# Designing a nanobody against a Psychrobacter repeat protein

The target is a tetratricopeptide repeat protein from Psychrobacter, or possibly one domain of it.

Target sequence: MTLLITSLIRKTTLFLAAATLSVSAMASDFNQVQREANQGNAIAQAMFGVMYDLSKGVPQDYTKAAVWYEKAANQGLAKSQYNLGVMYANGEGVRQNTATAKEWFGKACDNGNQGGCDTYRKLNQR

The binder is a nanobody (VHH), starting from: QVQLVESGGGLVQAGGSLRLSCAASGSSVSSNNMGWYRQAPGKQRELVAAITKYGDILYADSVKGRFTLSRDNAKNTVYLQMNSLKPEDTAVYYCNVDRNERYWGQGTQVTVSS

This is the structural model for those sequences.
């Protein structure tokens, strides 16, 4: 009796949850990352940048991606420091600036990002 | 003159596997954002799996743990390994490269039967 009722409720809940989850998961994932990024979580800030860079749940926007990478980079997240360096080197979402790019690659290197080290070295070649 | 050639789609039973390939020409797979997007009938195109030119990989939540994006720089090709396929994965899968603007392949159909 109780087990049968519970099974029926679980089947109905699973169906509604699955349909709702599909729509809500897209909106919730973006909104959850946005909330955490706005609260200052560096990993969430980097993730929000990647979402704009790859158009996950939002239209692609390199300018917004750069803004969020910079927030994470200013908190010392080496991967975002590297990403921001590449963006300045290429003028993606920001005005191209090799000196600024080199500074970000150096910071990424200091924080353990090998791509930052390799690129910093290349930009220093004589 | 960027060209993308997708292959590996087809019909498969639920629980099965497929491996999609996207051979690129006119653009390097290691220097650009690249990935896979899909569109089911009546739905908008959505991210499946993509990699930034910086090496960040992002998956749709619905495919995490089942799909794996990889690339072979020597062959200038990206792959999507799709395991534990579900009927909900049925869609046309498009390869994409982002080089100043987005370039798309013609798509490959994936159909997952119950």
């Amino acid at each position: 009796m109780t087990l049968l009722i519970t099974s029926l409720i679980r089947k109905t809940t699973l169906f509604l949850a699955a349909a709702t989850l599909s729509v809500s998961a897209m909106a919730s994932d973006f909104n959850q990352v946005q909330r955490e990024a706005n609260q200052g979580n560096a990993i969430a800030q980097a993730m929000f940048g990647v979402m704009y860079d790859l158009s996950k749940g939002v239209p692609q926007d390199y300018t917004k991606a750069a803004v969020w990478y910079e927030k994470a980079a200013n908190q010392g997240l080496a991967k975002s420091q590297y990403n921001l360096g590449v963006m300045y080197a290429n003028g993606e979402g920001v005005r191209q600036n090799t000196a600024t790019a080199k500074e970000w690659f150096g910071k990424a290197c200091d924080n353990g990002n090998q791509g930052g080290c390799d690129t910093y070295r290349k930009l220093n070649q004589r | 003159q960027v060209q993308l050639v997708e292959s590996g789609g087809g019909l498969v039973q639920a629980g099965g596997s497929l491996r999609l390939s996207c051979a690129a020409s006119g653009s390097s797979v290691s220097s650009n954002n690249m990935g896979w997007y899909r569109q089911a009938p009546g739905k908008q195109r959505e991210l499946v799996a993509a990699i930034t030119k910086y090496g960040d990989i992002l998956y749709a939540d619905s495919v995490k743990g089942r799909f794996t994006l990889s690339r072979d720089n020597a062959k200038n090709t990206v792959y999507l390994q799709m395991n534990s396929l579900k009927p909900e994965d049925t869609a046309v899968y498009y390869c994409n490269v982002d080089r100043n603007e987005r370039y798309w392949g013609q798509g490959t159909q994936v159909t997952v039967s119950s």

The site on the target includes Asp29, Met47, Val50, Met51, Asp53, Leu54, Tyr62, Lys79, Tyr82, Asn83, Val86 and Asn90 in helices, and Ser55, Lys56, Gln60 and Glu92 in loops. Numbering is sequential along each chain, with no antibody scheme.

All structures and binding effects here come from a computer model, and none is measured. Each candidate is built on and compared with the reference, the best design so far.

## The tip of CDR2

Q: Binder Tyr54 packs against target Tyr69, Tyr82, Asn83 and Val86 and makes a backbone hydrogen bond to Lys79. What does Tyr54→His do?

A: It is predicted to destabilize the complex greatly, and the starting design remains the reference. No reliable pose emerges. Histidine's smaller, more polar ring may neither reproduce tyrosine's packing nor place its nitrogens where they can bond.

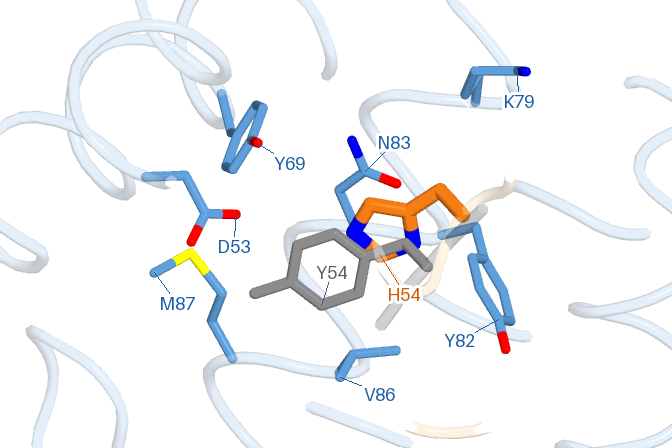
Tyr54→His near target Tyr69, Lys79, Tyr82, Asn83 and Val86, with the old side chain gray, the new one orange and target residues blue. The close-ups each come from a single predicted structure, whose polar contacts are dashed; the description keeps to bonds found in a majority of the models.

Q: Binder Gly55 only grazes target Lys79. How does Gly55→Trp fare?

A: The mutation is predicted to be very harmful and is dropped. The model cannot place the binder with confidence. This turn may need glycine's backbone freedom or lack room for an indole ring.

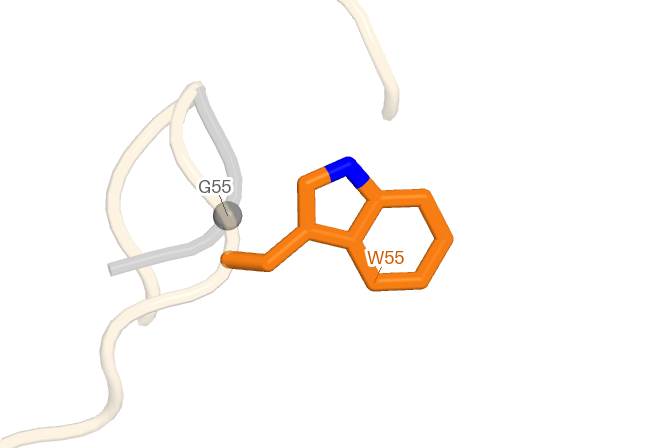
Gly55→Trp in the binder, with no target residue close enough to draw.

Q: Binder Tyr54 lies against target Tyr69, Tyr82, Asn83 and Val86, while binder Arg99 has no steady target contact. What follows from Tyr54→Thr with Arg99→Ala?

A: The pair is predicted to stabilize the complex greatly, and this candidate becomes the reference. Thr54 loses Tyr69 but keeps the other packing and the backbone bond, adding hydrogen bonds to target Lys79 and Asn83. Binder Leu47 also gains contact with target Leu54, while Ala99 makes no steady contact. Threonine's short reach and hydroxyl plausibly suit this partly polar patch, though neither mutation can be credited separately.

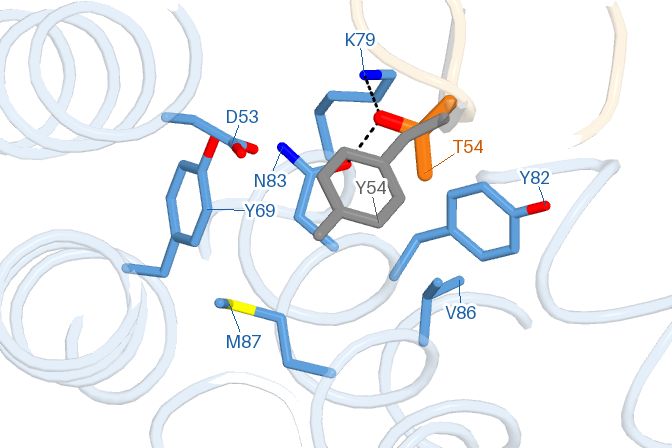
Tyr54→Thr beside target Tyr69, Lys79, Tyr82, Asn83 and Val86.

## CDR3 and the neighbouring loops

Q: Binder Thr52 rests on target Leu54, and binder Asp98 now packs against and hydrogen-bonds to target Tyr62. What is the effect of Thr52→Ile with Asp98→Tyr?

A: Together they are predicted to be very harmful, so the reference stands. There is no dependable pose. Both mutations replace a small polar group with a bulkier, greasier one, and either might crowd the interface.

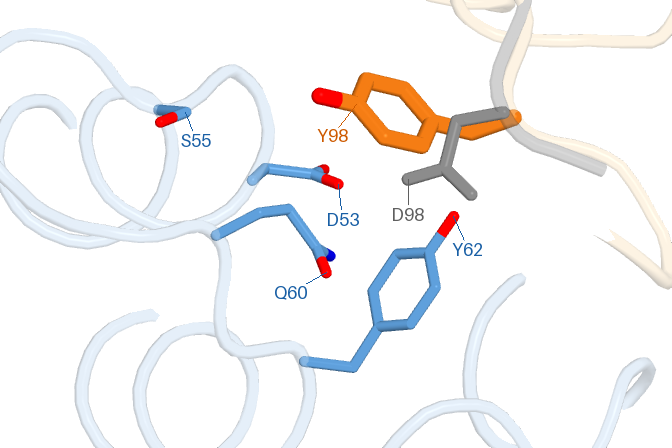
Asp98→Tyr near target Asp53, Ser55, Gln60 and Tyr62.

Q: Binder Ala99 has no lasting contact with the target. What happens with Ala99→Tyr?

A: This mutation is predicted to be helpful, and the new reference carries both Thr54 and Tyr99. The tyrosine makes no steady target contact either, but binder Arg102 gains a hydrogen bond to target Ser55. The effect may be indirect, through the shape of CDR3.

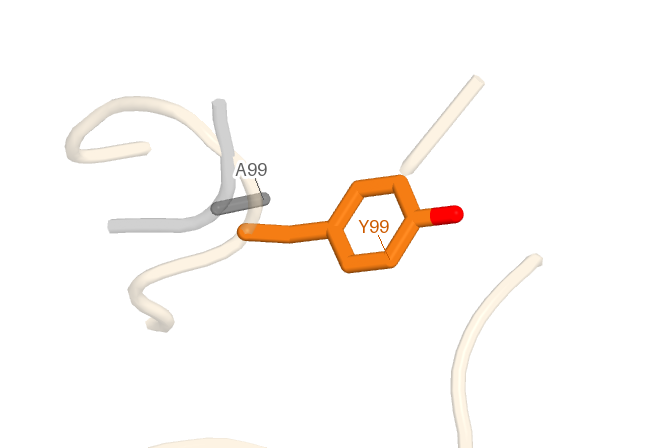
Ala99→Tyr in the binder, with no target residue within drawing range.

Q: In this reference, binder Asp98 hydrogen-bonds to target Gln60. How does Asp98→Glu compare?

A: It is predicted to destabilize the complex severely and is discarded. The binder has no trustworthy placement. Since the charge is unchanged, the extra methylene probably spoils the bond's geometry or the loop's shape.

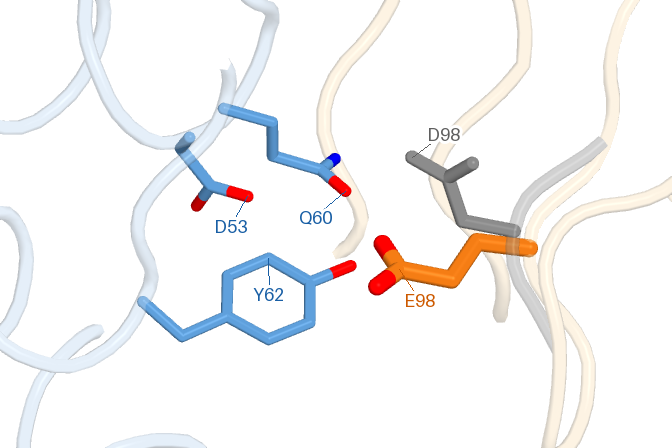
Asp98→Glu near target Asp53, Gln60 and Tyr62.

Q: Binder Met34, in CDR1, makes no steady target contact. What does Met34→Ala do?

A: The change is predicted to be very harmful, and methionine stays. No convincing pose is found, and target contacts offer no explanation. This residue usually points into a nanobody's core, so alanine may leave a cavity beneath the loops.

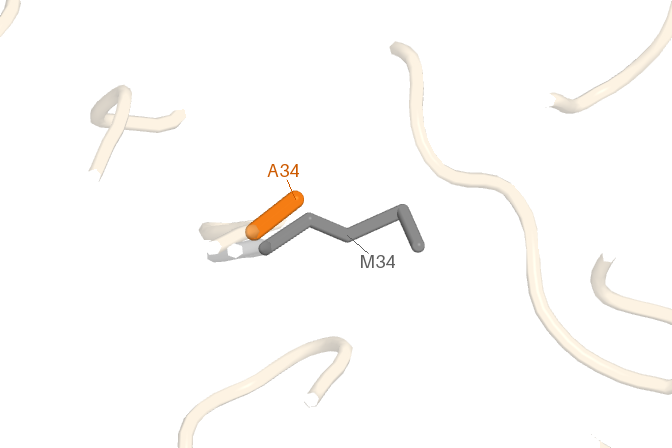
Met34→Ala in the binder, with no target residue near enough to show.

Q: Binder Glu101, in CDR3, also lacks a steady partner on the target. What comes of Glu101→Arg?

A: The charge reversal is predicted to destabilize the complex strongly and is not kept. The pose shifts, with Arg101 just brushing target Tyr62 and Glu92. Binder Lys53 gains a salt bridge to target Asp53 and packing on Asn83, and binder Thr54 packs on Lys79. However, Thr54 loses its backbone bond to Lys79, and binder Leu47 and Thr52 both leave target Leu54. Those losses seem to outweigh the gains.

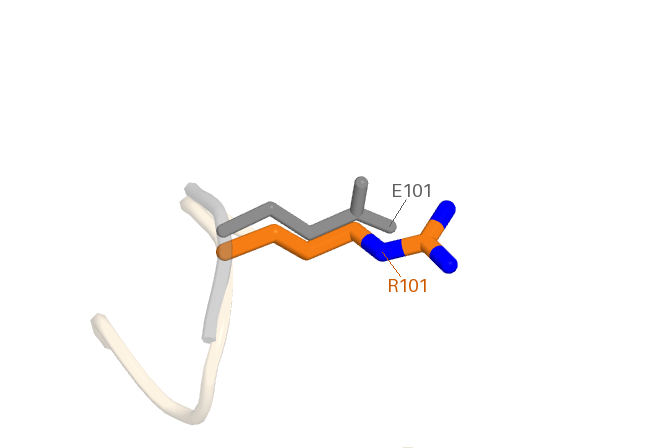
Glu101→Arg in the binder, with no target residue close enough to draw.

Q: Binder Asp98 bonds to target Gln60, and binder Glu101 has no steady contact. What if Asp98→Glu and Glu101→Arg come together?

A: The combination is predicted to be very harmful, leaving the reference unchanged. The pose is unreliable, and neither mutation appears to compensate for the other.

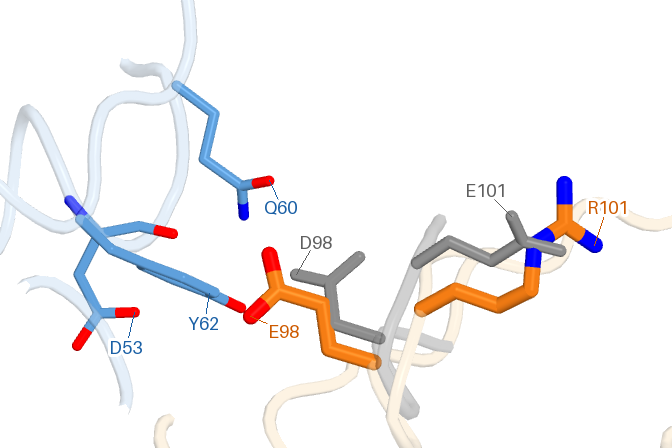
Asp98→Glu and Glu101→Arg, with target Asp53, Gln60 and Tyr62.

## CDR1 and its surroundings

Q: Binder Asn33 hydrogen-bonds to target Asp53 and packs on Leu54, while binder Tyr59 makes a backbone bond to target Lys56. How do Asn33→Tyr and Tyr59→His fare?

A: They are predicted to destabilize the complex greatly, and neither is retained. The model settles on no firm pose. Tyrosine may be too large to take over asparagine's bond, but the two effects cannot be separated.

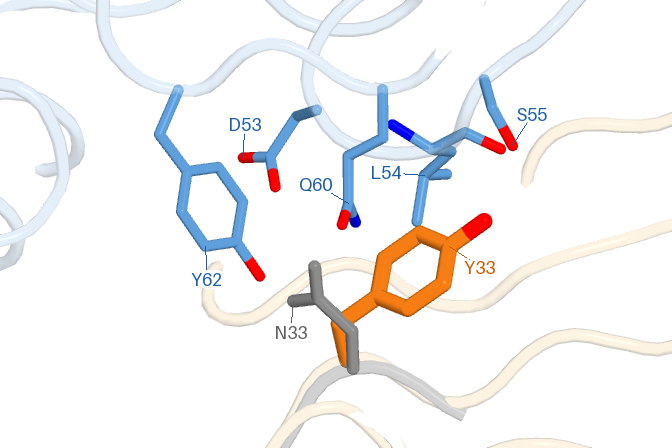
Asn33→Tyr near target Asp53, Leu54, Ser55, Gln60 and Tyr62.

Q: Neither binder Ser31 nor binder Asn100 touches the target steadily. What follows from Ser31→Val with Asn100→Gly?

A: This pair is predicted to be very harmful and is set aside. Val31 still makes no steady contact, and Gly100 skims target Asn90 and Glu92 in a shifted pose. Binder Leu47 and Thr52 lose target Leu54, and binder Thr54 loses its backbone bond to Lys79. A change in either loop's shape could be responsible.

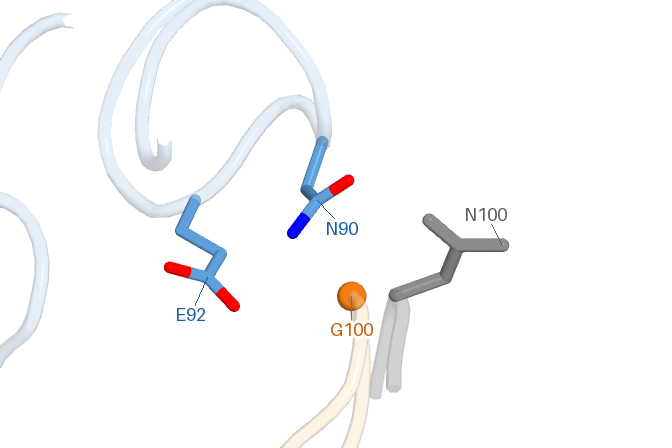
Asn100→Gly near target Asn90 and Glu92.

Q: Binder Asn33 bonds to target Asp53 and leans on Leu54. What does Asn33→Leu do alone?

A: The complex is predicted to be greatly destabilized, so asparagine stays. The binder adopts a different pose, with Leu33 against target Ile43. Leucine is close in size but has no side-chain hydrogen-bond donor, suggesting that the bond to Asp53 helps locate the binder.

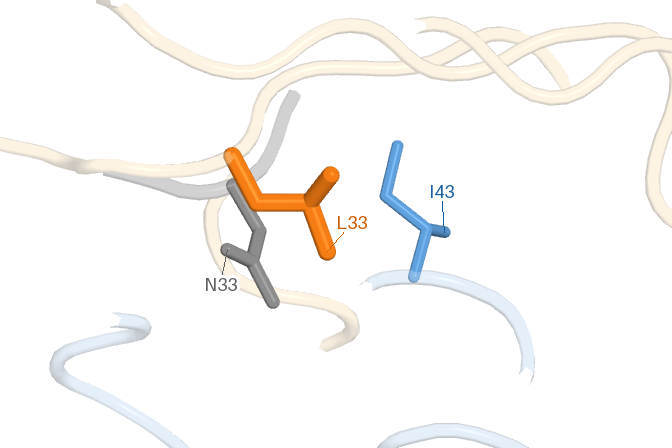
Asn33→Leu with target Ile43.

Q: Binder Ser31 has no steady contact, and binder Asp98 bonds to target Gln60. What is the result of Ser31→Val with Asp98→Glu?

A: The pairing is predicted to be very harmful and goes no further. It yields no credible pose. Asp98→Glu does the same alone, so this says little about Val31.

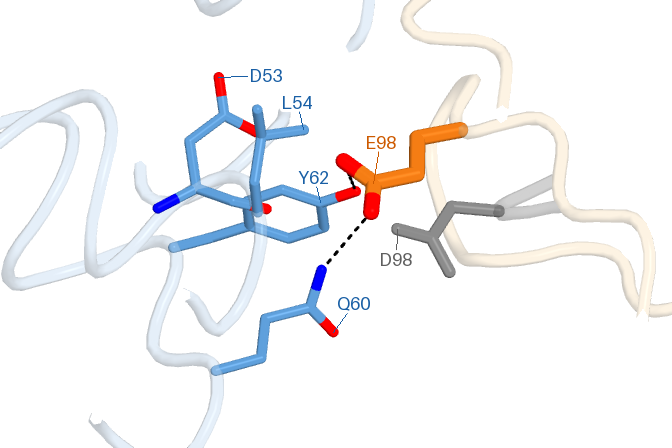
Asp98→Glu beside target Asp53, Leu54, Gln60 and Tyr62.

Q: Binder Val29 has no regular contact with the target. How does Val29→Ile compare?

A: One extra carbon is predicted to destabilize the complex strongly, and valine is kept. Ile29 makes no steady contact either, yet binder Leu47 loses target Leu54 and binder Thr54 loses a hydrogen bond to Lys79. Altered packing beneath CDR1 may spread to the binding face.

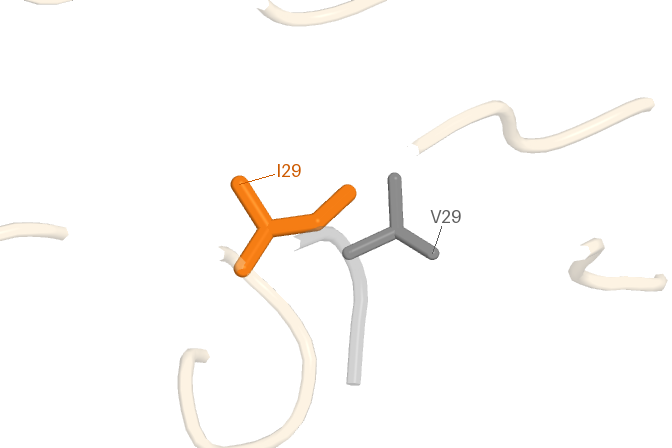
Val29→Ile in the binder, with no target residue within drawing range.

## The CDR2 and CDR3 loops

Q: Binder Thr54 bonds to target Lys79 and Asn83 and packs on Tyr82, Asn83 and Val86, while binder Tyr59 bonds to target Lys56 through the backbone. What do Thr54→Val and Tyr59→Arg do?

A: They are predicted to be very harmful, and the reference holds. The model offers no secure pose. Valine has threonine's shape without its hydroxyl, and arginine brings positive charge near Lys56, so either could be the cause.

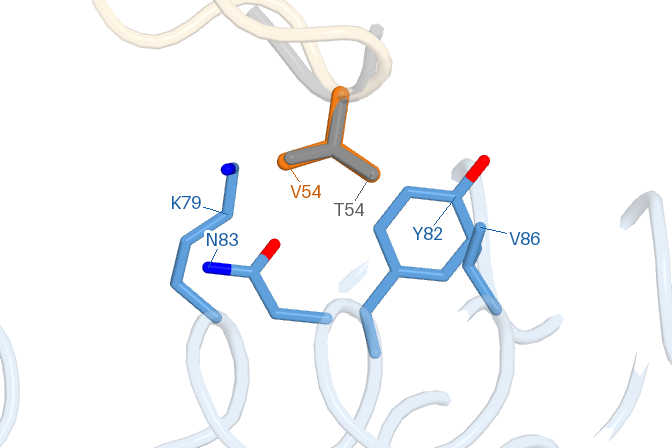
Thr54→Val near target Lys79, Tyr82, Asn83 and Val86.

Q: Binder Asn100 has no steady target contact. What does Asn100→Gly do by itself?

A: It is predicted to destabilize the complex greatly and is rejected. No well-defined pose results, perhaps because glycine loosens CDR3. This mutation could therefore account for the earlier loss alongside Ser31→Val.

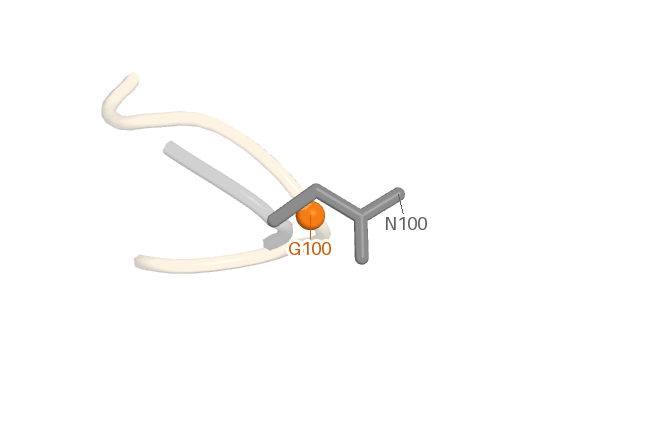
Asn100→Gly in the binder, with no target residue near enough to show.

## The whole interface

The best design carries Tyr54→Thr and Arg99→Tyr, the latter by way of alanine. It is predicted to form a far more stable complex than the start, with a confidently modelled interface.

Final sequence: QVQLVESGGGLVQAGGSLRLSCAASGSSVSSNNMGWYRQAPGKQRELVAAITKTGDILYADSVKGRFTLSRDNAKNTVYLQMNSLKPEDTAVYYCNVDYNERYWGQGTQVTVSS

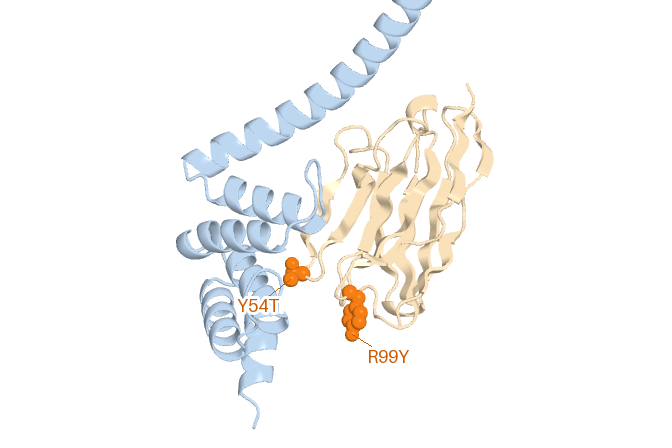
The final complex, with the target pale blue, the binder pale orange and the changed side chains, Thr54 and Tyr99, as orange spheres.

The predictions favor a binder that surrounds target Leu54 with compact or aliphatic side chains, here Leu47, Ala50, Thr52 and Leu58, while Tyr37 bonds to its backbone. Binder Leu58 also covers target Val50 and Met51.

Around that patch, they favor short polar residues: binder Asn33 for target Asp53, Thr54 and Asp56 for target Lys79 and Asn83, and Asp98 for target Gln60. Salt bridges join binder Lys53, Asp56 and Asp61 to target Glu92, Lys79 and Lys56, respectively. Binder Tyr59 adds a backbone bond to target Lys56, and binder Arg102 reaches Ser55 and Gln60.

Away from direct contact, the predictions prefer tyrosine to alanine at binder position 99 and favor keeping Val29, Met34, Asn100 and Glu101. They argue against histidine at binder position 54, tryptophan at 55, a nonpolar residue at 33 and a longer side chain at 98.